An isoleucine one place from the C terminus is the most distinctive residue of the site considered here, for the starting nanobody meets its side chain with two different loops and its backbone with the framework. It belongs to the target, a putative PIN-family toxin component of a toxin-antitoxin system from Bacillota. Every structure and binding outcome described here is computed, and none comes from measurement.

The target sequence is: MRIMIDTNVLISAILFPGSSPTITLQKVIEKHNLVLCSHIIDEVHIVFERKFPEKIKNLERFLSKLSYELVYTPLDIEMNKYPQIRDNGDLPILVSAILADVDIIITGDKDFQSIEIEKPIVLTPREFLNIY

The starting nanobody is: EVQLVESGGGLVQTGGSLRLSCTASGSLIRNMFMGWYRQVPGTQYELVAGILPYGSTDYEDSVKGRFTISRDNAKNTLYLQMNSLKPEDTGMYYCAGLRRGEGDLSWGQGTQVTVSS

Here is the predicted structure of the unmutated complex.
Amino acid sequence: MRIMIDTNVLISAILFPGSSPTITLQKVIEKHNLVLCSHIIDEVHIVFERKFPEKIKNLERFLSKLSYELVYTPLDIEMNKYPQIRDNGDLPILVSAILADVDIIITGDKDFQSIEIEKPIVLTPREFLNIY
Amino acid sequence: EVQLVESGGGLVQTGGSLRLSCTASGSLIRNMFMGWYRQVPGTQYELVAGILPYGSTDYEDSVKGRFTISRDNAKNTLYLQMNSLKPEDTGMYYCAGLRRGEGDLSWGQGTQVTVSS
Repeated sequence: MRIMIDTNVLISAILFPGSSPTITLQKVIEKHNLVLCSHIIDEVHIVFERKFPEKIKNLERFLSKLSYELVYTPLDIEMNKYPQIRDNGDLPILVSAILADVDIIITGDKDFQSIEIEKPIVLTPREFLNIY
Repeated sequence: EVQLVESGGGLVQTGGSLRLSCTASGSLIRNMFMGWYRQVPGTQYELVAGILPYGSTDYEDSVKGRFTISRDNAKNTLYLQMNSLKPEDTGMYYCAGLRRGEGDLSWGQGTQVTVSS
């Protein structure tokens, strides 16, 4: 399976070794194929620069060792071509996942969980770990 | 709540075939992740084969090329075709499903598969 993990799950996996997000990430890279979009990478950097500036070197080390497929988020998104989501800030991730033809998005975000699409399927970290 | 009922287990010789069926009620399997799990004695359940709502399938490495998961949405029924069976395929086989947002799998009662040498 090609699996995208959202920004908050990725940040939590980096900050809290041994947590549920870390276990989820480990399962994806060991048994599946991790896909990240450029929007997610940018958001992770913004959060670390703003809230955890002392951990920037740890972030860069983590990302350099992480096995993932990078896909590029379109700069201009035609909102009417995609399912409506309540928080338009999540649209770049959804669009990247659709265009990259990923199988699964892993997120705890309720806005993602309410979207009515056939592919990708949206799972929480808990749901993913219950399946796999 | 979805209810799942498995059938088709039994005793078969090495190299033989079985077809497992799982009939669902209370929800449409076309809208769910559906999977076959097996329990090896003394251990946890493992996903043998899964099928996503849009039809993508995934298999455990040891069954690839031998087992085929499929579904009939009109009959609301999940299938596992098991070919070239080996003694290590022996175990209790469970149908399970997850509708997005439910958090937990819904499980059937299981059907025994026994492969003799």

Numbering runs sequentially along each chain and follows no antibody scheme. Binder Phe33 in CDR1 and Leu98 in CDR3 lie against that isoleucine, target Ile131, while framework Tyr37 hydrogen-bonds to its backbone and framework Leu47 rests on target Tyr132. CDR2 covers target Met1, Asp103, Glu118, Lys119 and Ile121. In CDR3, Arg100 reaches the backbone of target Gln113 and Ile115, and residues 101 to 104 follow the target helix bearing Arg126, Glu127 and Asn130. Each trial changes the nanobody and is compared with the baseline, the best design up to that point.

The first trial makes the change Ser56→Lys in CDR2, and the design ranks higher. Serine only grazes target Met1 and Asp103, whereas lysine lies against both and forms a salt bridge with the aspartate. Its length and positive charge probably suit an acidic group at the limit of serine's reach. Lys56 joins the baseline.

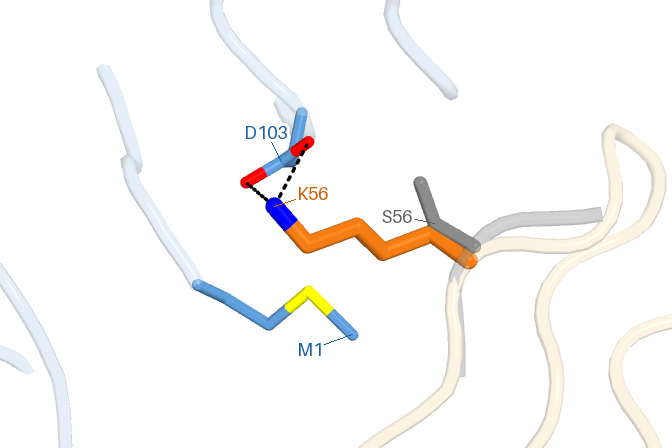
Ser56→Lys beside target Met1 and Asp103, with the old side chain in gray, the new one in orange and target residues in blue. Dashes in these pictures mark polar contacts in a single prediction; the text follows the consensus of the predictions, so the two can differ.

Pro53→Ile, also in CDR2, ranks lower. Either side chain touches target Ile121, but the neighbours adjust: binder Tyr54 loses its hydrogen bond to the backbone of target Asp103, and binder Arg100 gives up target Gln113 and Val122 while gaining a bond to the Ile117 backbone. These losses may outweigh the gains, which include new packing of binder Tyr37 on target Ile131.

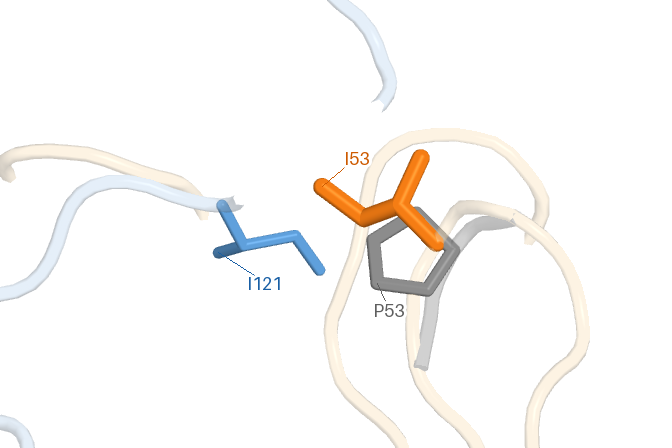
Pro53→Ile beside target Ile121.

With Tyr54→Gln in the same loop, the ranking is essentially unchanged. Glutamine keeps the hydrogen bond to the backbone of target Asp103 and the packing against Glu118 and Lys119, but loses the bond to the Asp103 side chain and the contact with Ile121. Binder Leu52 picks up target Ile104. The aromatic ring appears dispensable, although the baseline retains it.

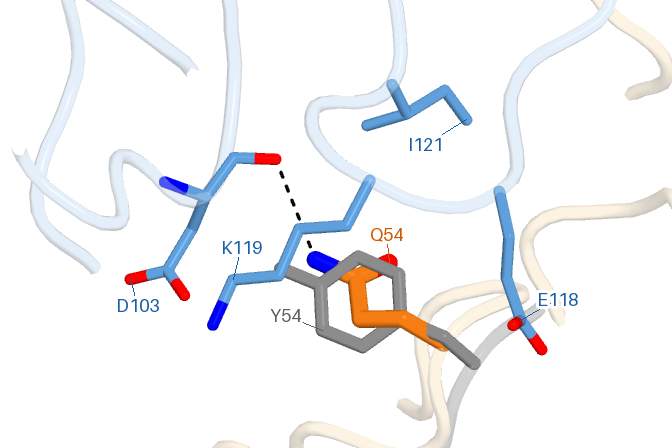
Tyr54→Gln among target Asp103, Glu118, Lys119 and Ile121.

The change Leu52→Phe in CDR2 ranks about level with the baseline. Where leucine touches target Met1, the larger ring also reaches Ile121 and Tyr132, and binder Asp58 gains a hydrogen bond to that tyrosine. Binder Tyr54, however, loses a bond to target Asp103, and binder Leu105 leaves target Ile131. Gains and losses plausibly cancel, and leucine stays.

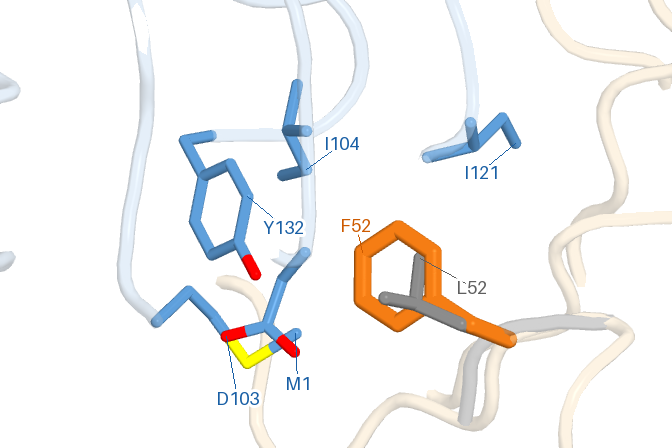
Leu52→Phe with target Met1, Asp103, Ile104, Ile121 and Tyr132.

Tyr54→Trp and Arg100→Tyr, made together, are predicted to bind much more weakly. Tryptophan spreads over target Asp103 and the stretch from Glu118 to Ile121, but without tyrosine's hydrogen bonds to Asp103. In CDR3, Tyr100 still bonds to the backbone of target Gln113, yet loses arginine's hold on Ile115 and Val122. Trading polar contacts for aromatic bulk may be the cost, though neither change can be blamed separately.

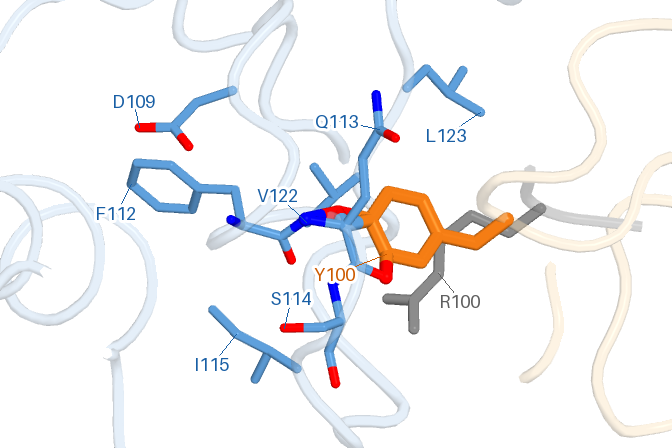
Arg100→Tyr with nearby target residues, including Gln113, Ile115 and Val122.

Gly103→Arg, in CDR3, gives a design that ranks lower. The glycine backbone hydrogen-bonds to target Glu127 and Asn130. Arginine keeps only the Asn130 bond and presses against target Arg126, bringing like charges together. Binder Gly101 and Glu102 also lose their backbone bonds to target Glu127, and binder Arg100 leaves target Val122. Either charge or size could be responsible.

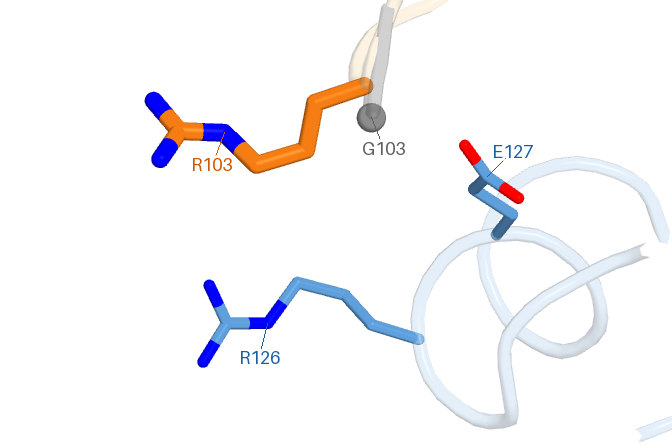
Gly103→Arg beside target Arg126 and Glu127.

At the same position, Gly103→Ala also ranks lower. The same backbone bonds to target Glu127 disappear, as does the contact of binder Arg100 with target Val122. Since a neutral methyl group reproduces these losses, repulsion is not needed to explain them. More likely the loop relies on glycine's small size or backbone freedom to lie along the helix, and the baseline keeps it.

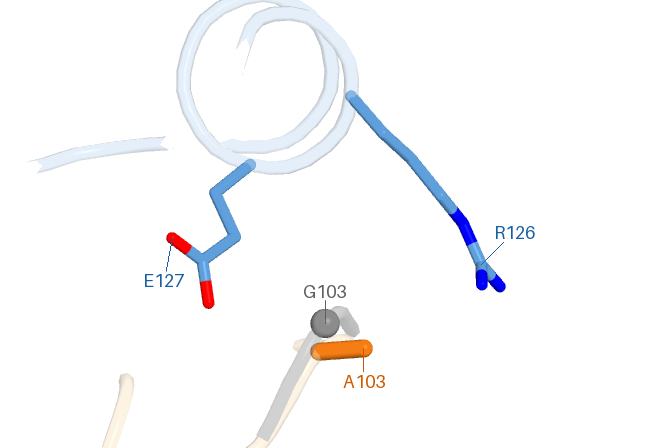
Gly103→Ala beside target Arg126 and Glu127.

After Lys56→Met, the nanobody is predicted to bind far more weakly. Methionine is nearly as long as lysine and still touches target Met1, but both the packing and the salt bridge with target Asp103 are gone. Together with the serine comparison, this suggests that the charged tip is what matters and that length alone is insufficient. Lysine is retained.

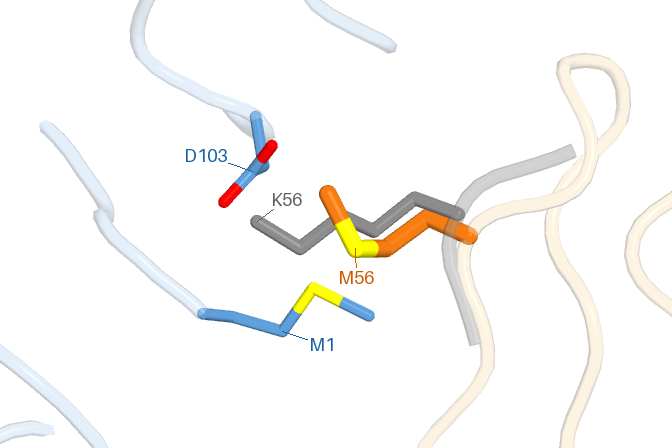
Lys56→Met beside target Met1 and Asp103.

The next change, Tyr54→Ser, ranks higher. Serine touches only target Lys119, surrendering the hydrogen bonds to Asp103 and the packing on Glu118 and Ile121. Binder Leu52 gains target Ile104, while binder Lys56 loses its packing on target Asp103. The contacts do not explain the improvement, although a small residue might let CDR2 settle more easily. Ser54 is carried forward with Lys56.

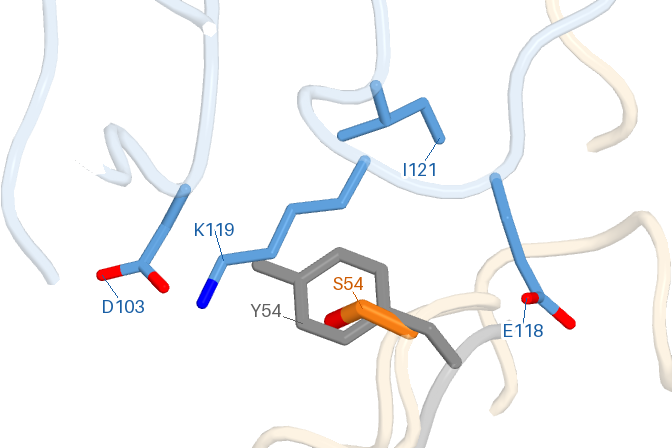
Tyr54→Ser among target Asp103, Glu118, Lys119 and Ile121.

Combining Met32→Gln in CDR1 with Pro53→Ile yields a design predicted to bind more tightly. Methionine has no consistent partner, whereas glutamine brushes the target strand from Ile121 to Leu123. Binder position 53 moves from target Ile121 to Glu118, and Lys56 again lies against target Asp103. Meanwhile binder Leu98, Arg100 and Gly101 lose contacts with target Ile131, Gln113 and Glu127, respectively. Ile53 ranked lower in an earlier setting, so the benefit may come from Gln32, from having Ser54 as a neighbour, or from the combination. Both changes enter the baseline.

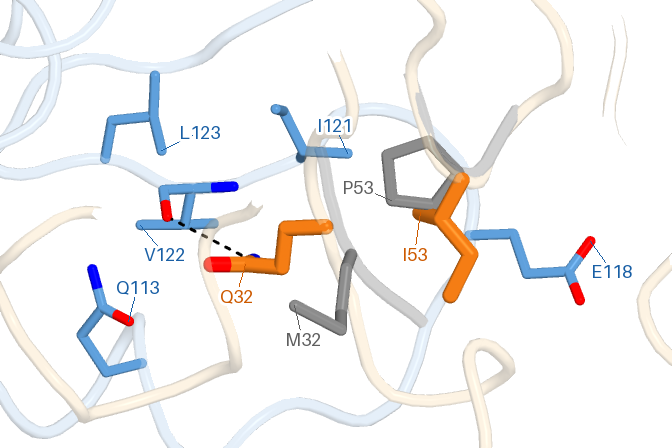
Met32→Gln and Pro53→Ile with target Gln113, Glu118, Ile121, Val122 and Leu123.

Asp104→Asn in CDR3 makes no appreciable difference to the ranking. The salt bridge with target Arg126 becomes a hydrogen bond, and the bond to target Asn130 persists. A neutral polar group of the same shape therefore seems to serve about as well as the charge. The baseline keeps aspartate.

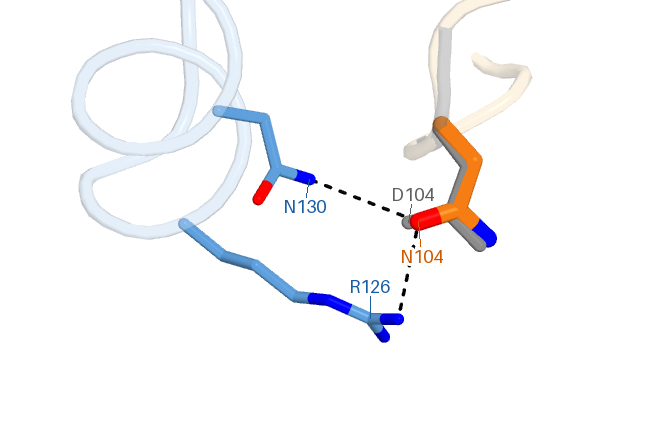
Asp104→Asn beside target Arg126 and Asn130.

The pair Leu52→Phe and Ser54→Arg ranks far lower. The nanobody shifts on the target, with Phe52 exchanging target Met1 and Ile104 for Tyr132, and Arg54 lying along target Glu116 to Glu118 instead of Lys119. Binder Lys56 loses its packing on target Met1 and Asp103 and moves to Ile121. Phe52 alone was neutral on an earlier baseline, so suspicion falls on arginine or on the two large residues together.

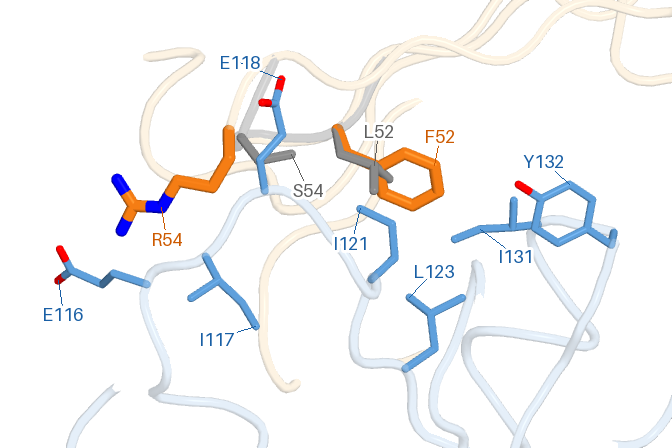
Leu52→Phe and Ser54→Arg near target Glu116 to Glu118, Ile121 and Tyr132, with the old binder laid onto the new pose.

In CDR1, Phe33→Ile ranks lower. Phenylalanine rests on target Ile131, and isoleucine keeps that contact while adding Ile121 and Leu123. Other contacts form elsewhere, but binder Leu105 comes away from target Ile131. Touching more residues need not mean a better fit, and the flat ring may fill this hydrophobic patch better than a branched chain.

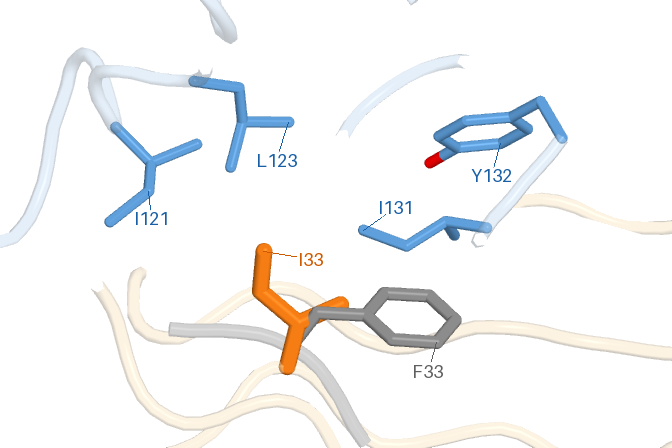
Phe33→Ile among target Ile121, Leu123, Ile131 and Tyr132.

When Arg100→Gln accompanies Gly103→Arg, the design ranks far lower. In the baseline these positions bond to the backbone of target Ile115 and to target Glu127 and Asn130, but the variant cannot be placed reliably, so its contacts are unknown. The result agrees with the earlier replacements of Gly103 and leaves the contribution of Gln100 unresolved.

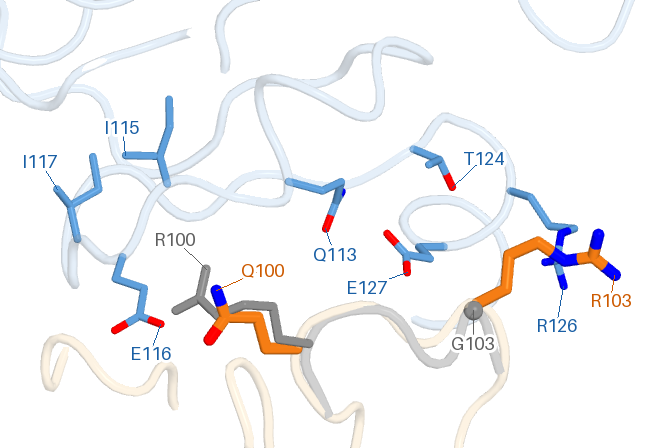
Arg100→Gln and Gly103→Arg near target Gln113, Ile115, Arg126 and Glu127, with the variant laid onto the earlier design's pose.

Leu98→Arg in CDR3 is predicted to bind more weakly. Leucine lies against target Glu127, but arginine does not pair with that acid. The nanobody is instead modelled in a different pose, where Arg98 forms a salt bridge with target Glu49 and touches target Ile56. A long, charged side chain probably fits the original interface poorly, and leucine remains.

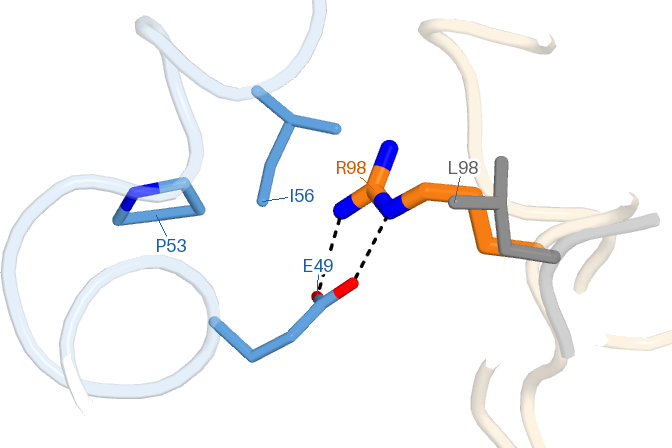
Leu98→Arg with target Glu49, Pro53 and Ile56, the old binder being laid onto the new pose.

Ile53→Pro and Lys56→Ser, which restore two starting residues, rank lower. Proline returns from target Glu118 to Ile121, while serine touches target Met1 and offers Asp103 a hydrogen bond in place of the salt bridge. Losing that charge pair is a likely contributor, given the other trials at position 56, but this trial does not separate the changes.

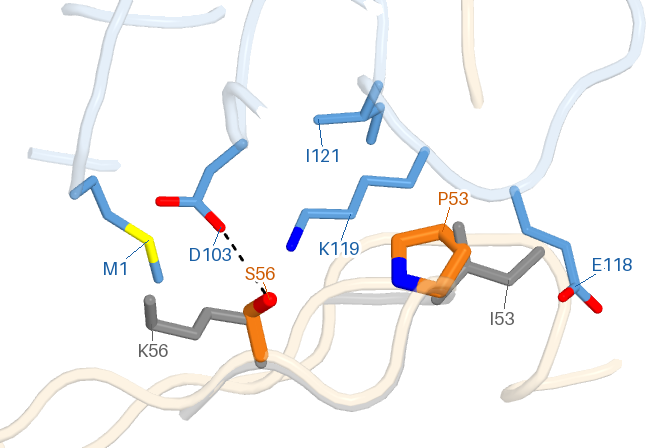
Ile53→Pro and Lys56→Ser with target Met1, Asp103, Glu118, Lys119 and Ile121.

A design carrying Gly103→Asn and Asp104→Tyr ranks far lower. No dependable pose emerges from which to read new contacts. The changes remove both the glycine that bonds to target Glu127 and Asn130 and the short polar partner of target Arg126, so added bulk against the helix is a plausible cause.

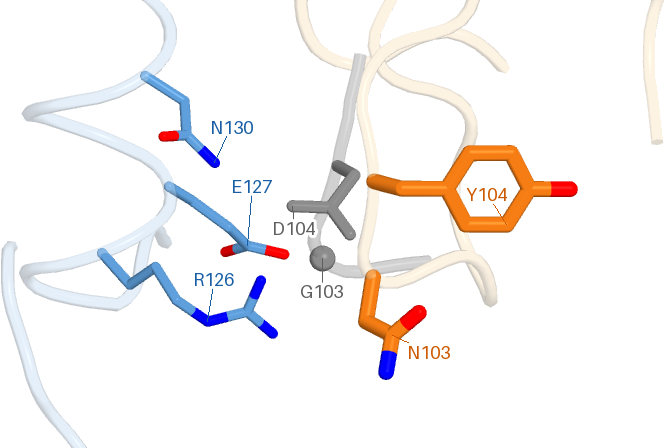
Gly103→Asn and Asp104→Tyr near target Arg126, Glu127 and Asn130, with the variant laid onto the earlier design's pose.

With Phe33→Leu, the nanobody is predicted to bind much more weakly. Like isoleucine, leucine reaches target Ile121 and Leu123 as well as Ile131, and binder Leu105 again loses target Ile131. Binder Lys56 also loses its packing on target Asp103. Both aliphatic replacements point to a preference for the ring, though the contacts do not clearly show why leucine costs more.

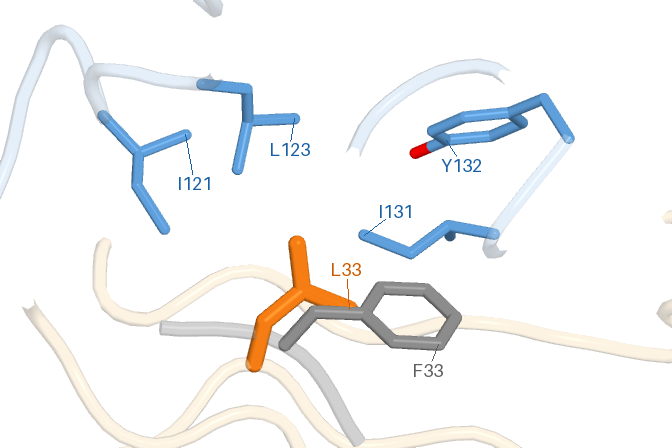
Phe33→Leu among target Ile121, Leu123, Ile131 and Tyr132.

The best design overall carries Met32→Gln, Pro53→Ile, Tyr54→Ser and Ser56→Lys. It ranks far higher than the starting nanobody, and its interface is predicted with confidence.

Its sequence is: EVQLVESGGGLVQTGGSLRLSCTASGSLIRNQFMGWYRQVPGTQYELVAGILISGKTDYEDSVKGRFTISRDNAKNTLYLQMNSLKPEDTGMYYCAGLRRGEGDLSWGQGTQVTVSS

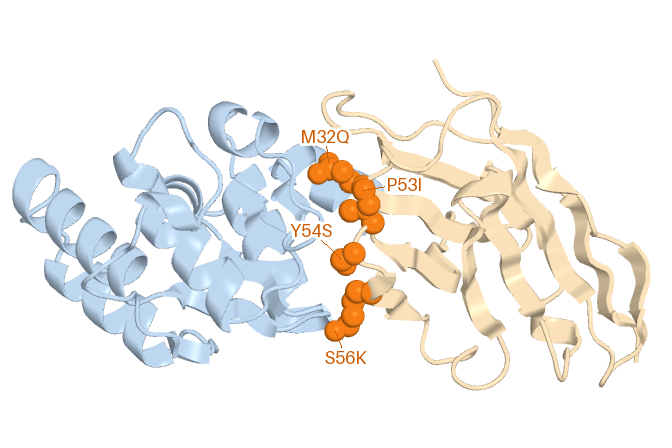
The whole final complex, with the target in pale blue, the binder in pale orange and the side chains that differ from the start as orange spheres.

Against this target, the predictions favor a binder that covers the hydrophobic C-terminal residues and makes well-placed polar contacts on either side. Target Ile131 and Tyr132 are met by an aromatic Phe33, supported by binder Leu105 and framework Tyr37 and Leu47, none of these supporting residues having been varied. In CDR2, the clearest preference is for lysine at position 56, paired with target Asp103. Beside it, Leu52 supplies sufficient hydrophobic packing and a small serine is preferred at 54, while Ile53 is supported only in company with Gln32 and Ser54. In CDR3, the predictions favor leucine at 98, glycine at 103 and a short hydrogen-bonding residue, aspartate or asparagine, at 104. Binder Arg100 retains a bond to the target backbone, although its importance is never tested alone.

The predictions disfavor replacing the ring at binder position 33 with a branched aliphatic chain, removing the charge at 56, placing arginine at 98 or adding a side chain at 103. Tryptophan or arginine at 54 and tyrosine at 104 also warrant caution, on the evidence of paired changes only. Throughout the site, suitable shape and charge appear to matter more to predicted binding than how many target residues a side chain can touch.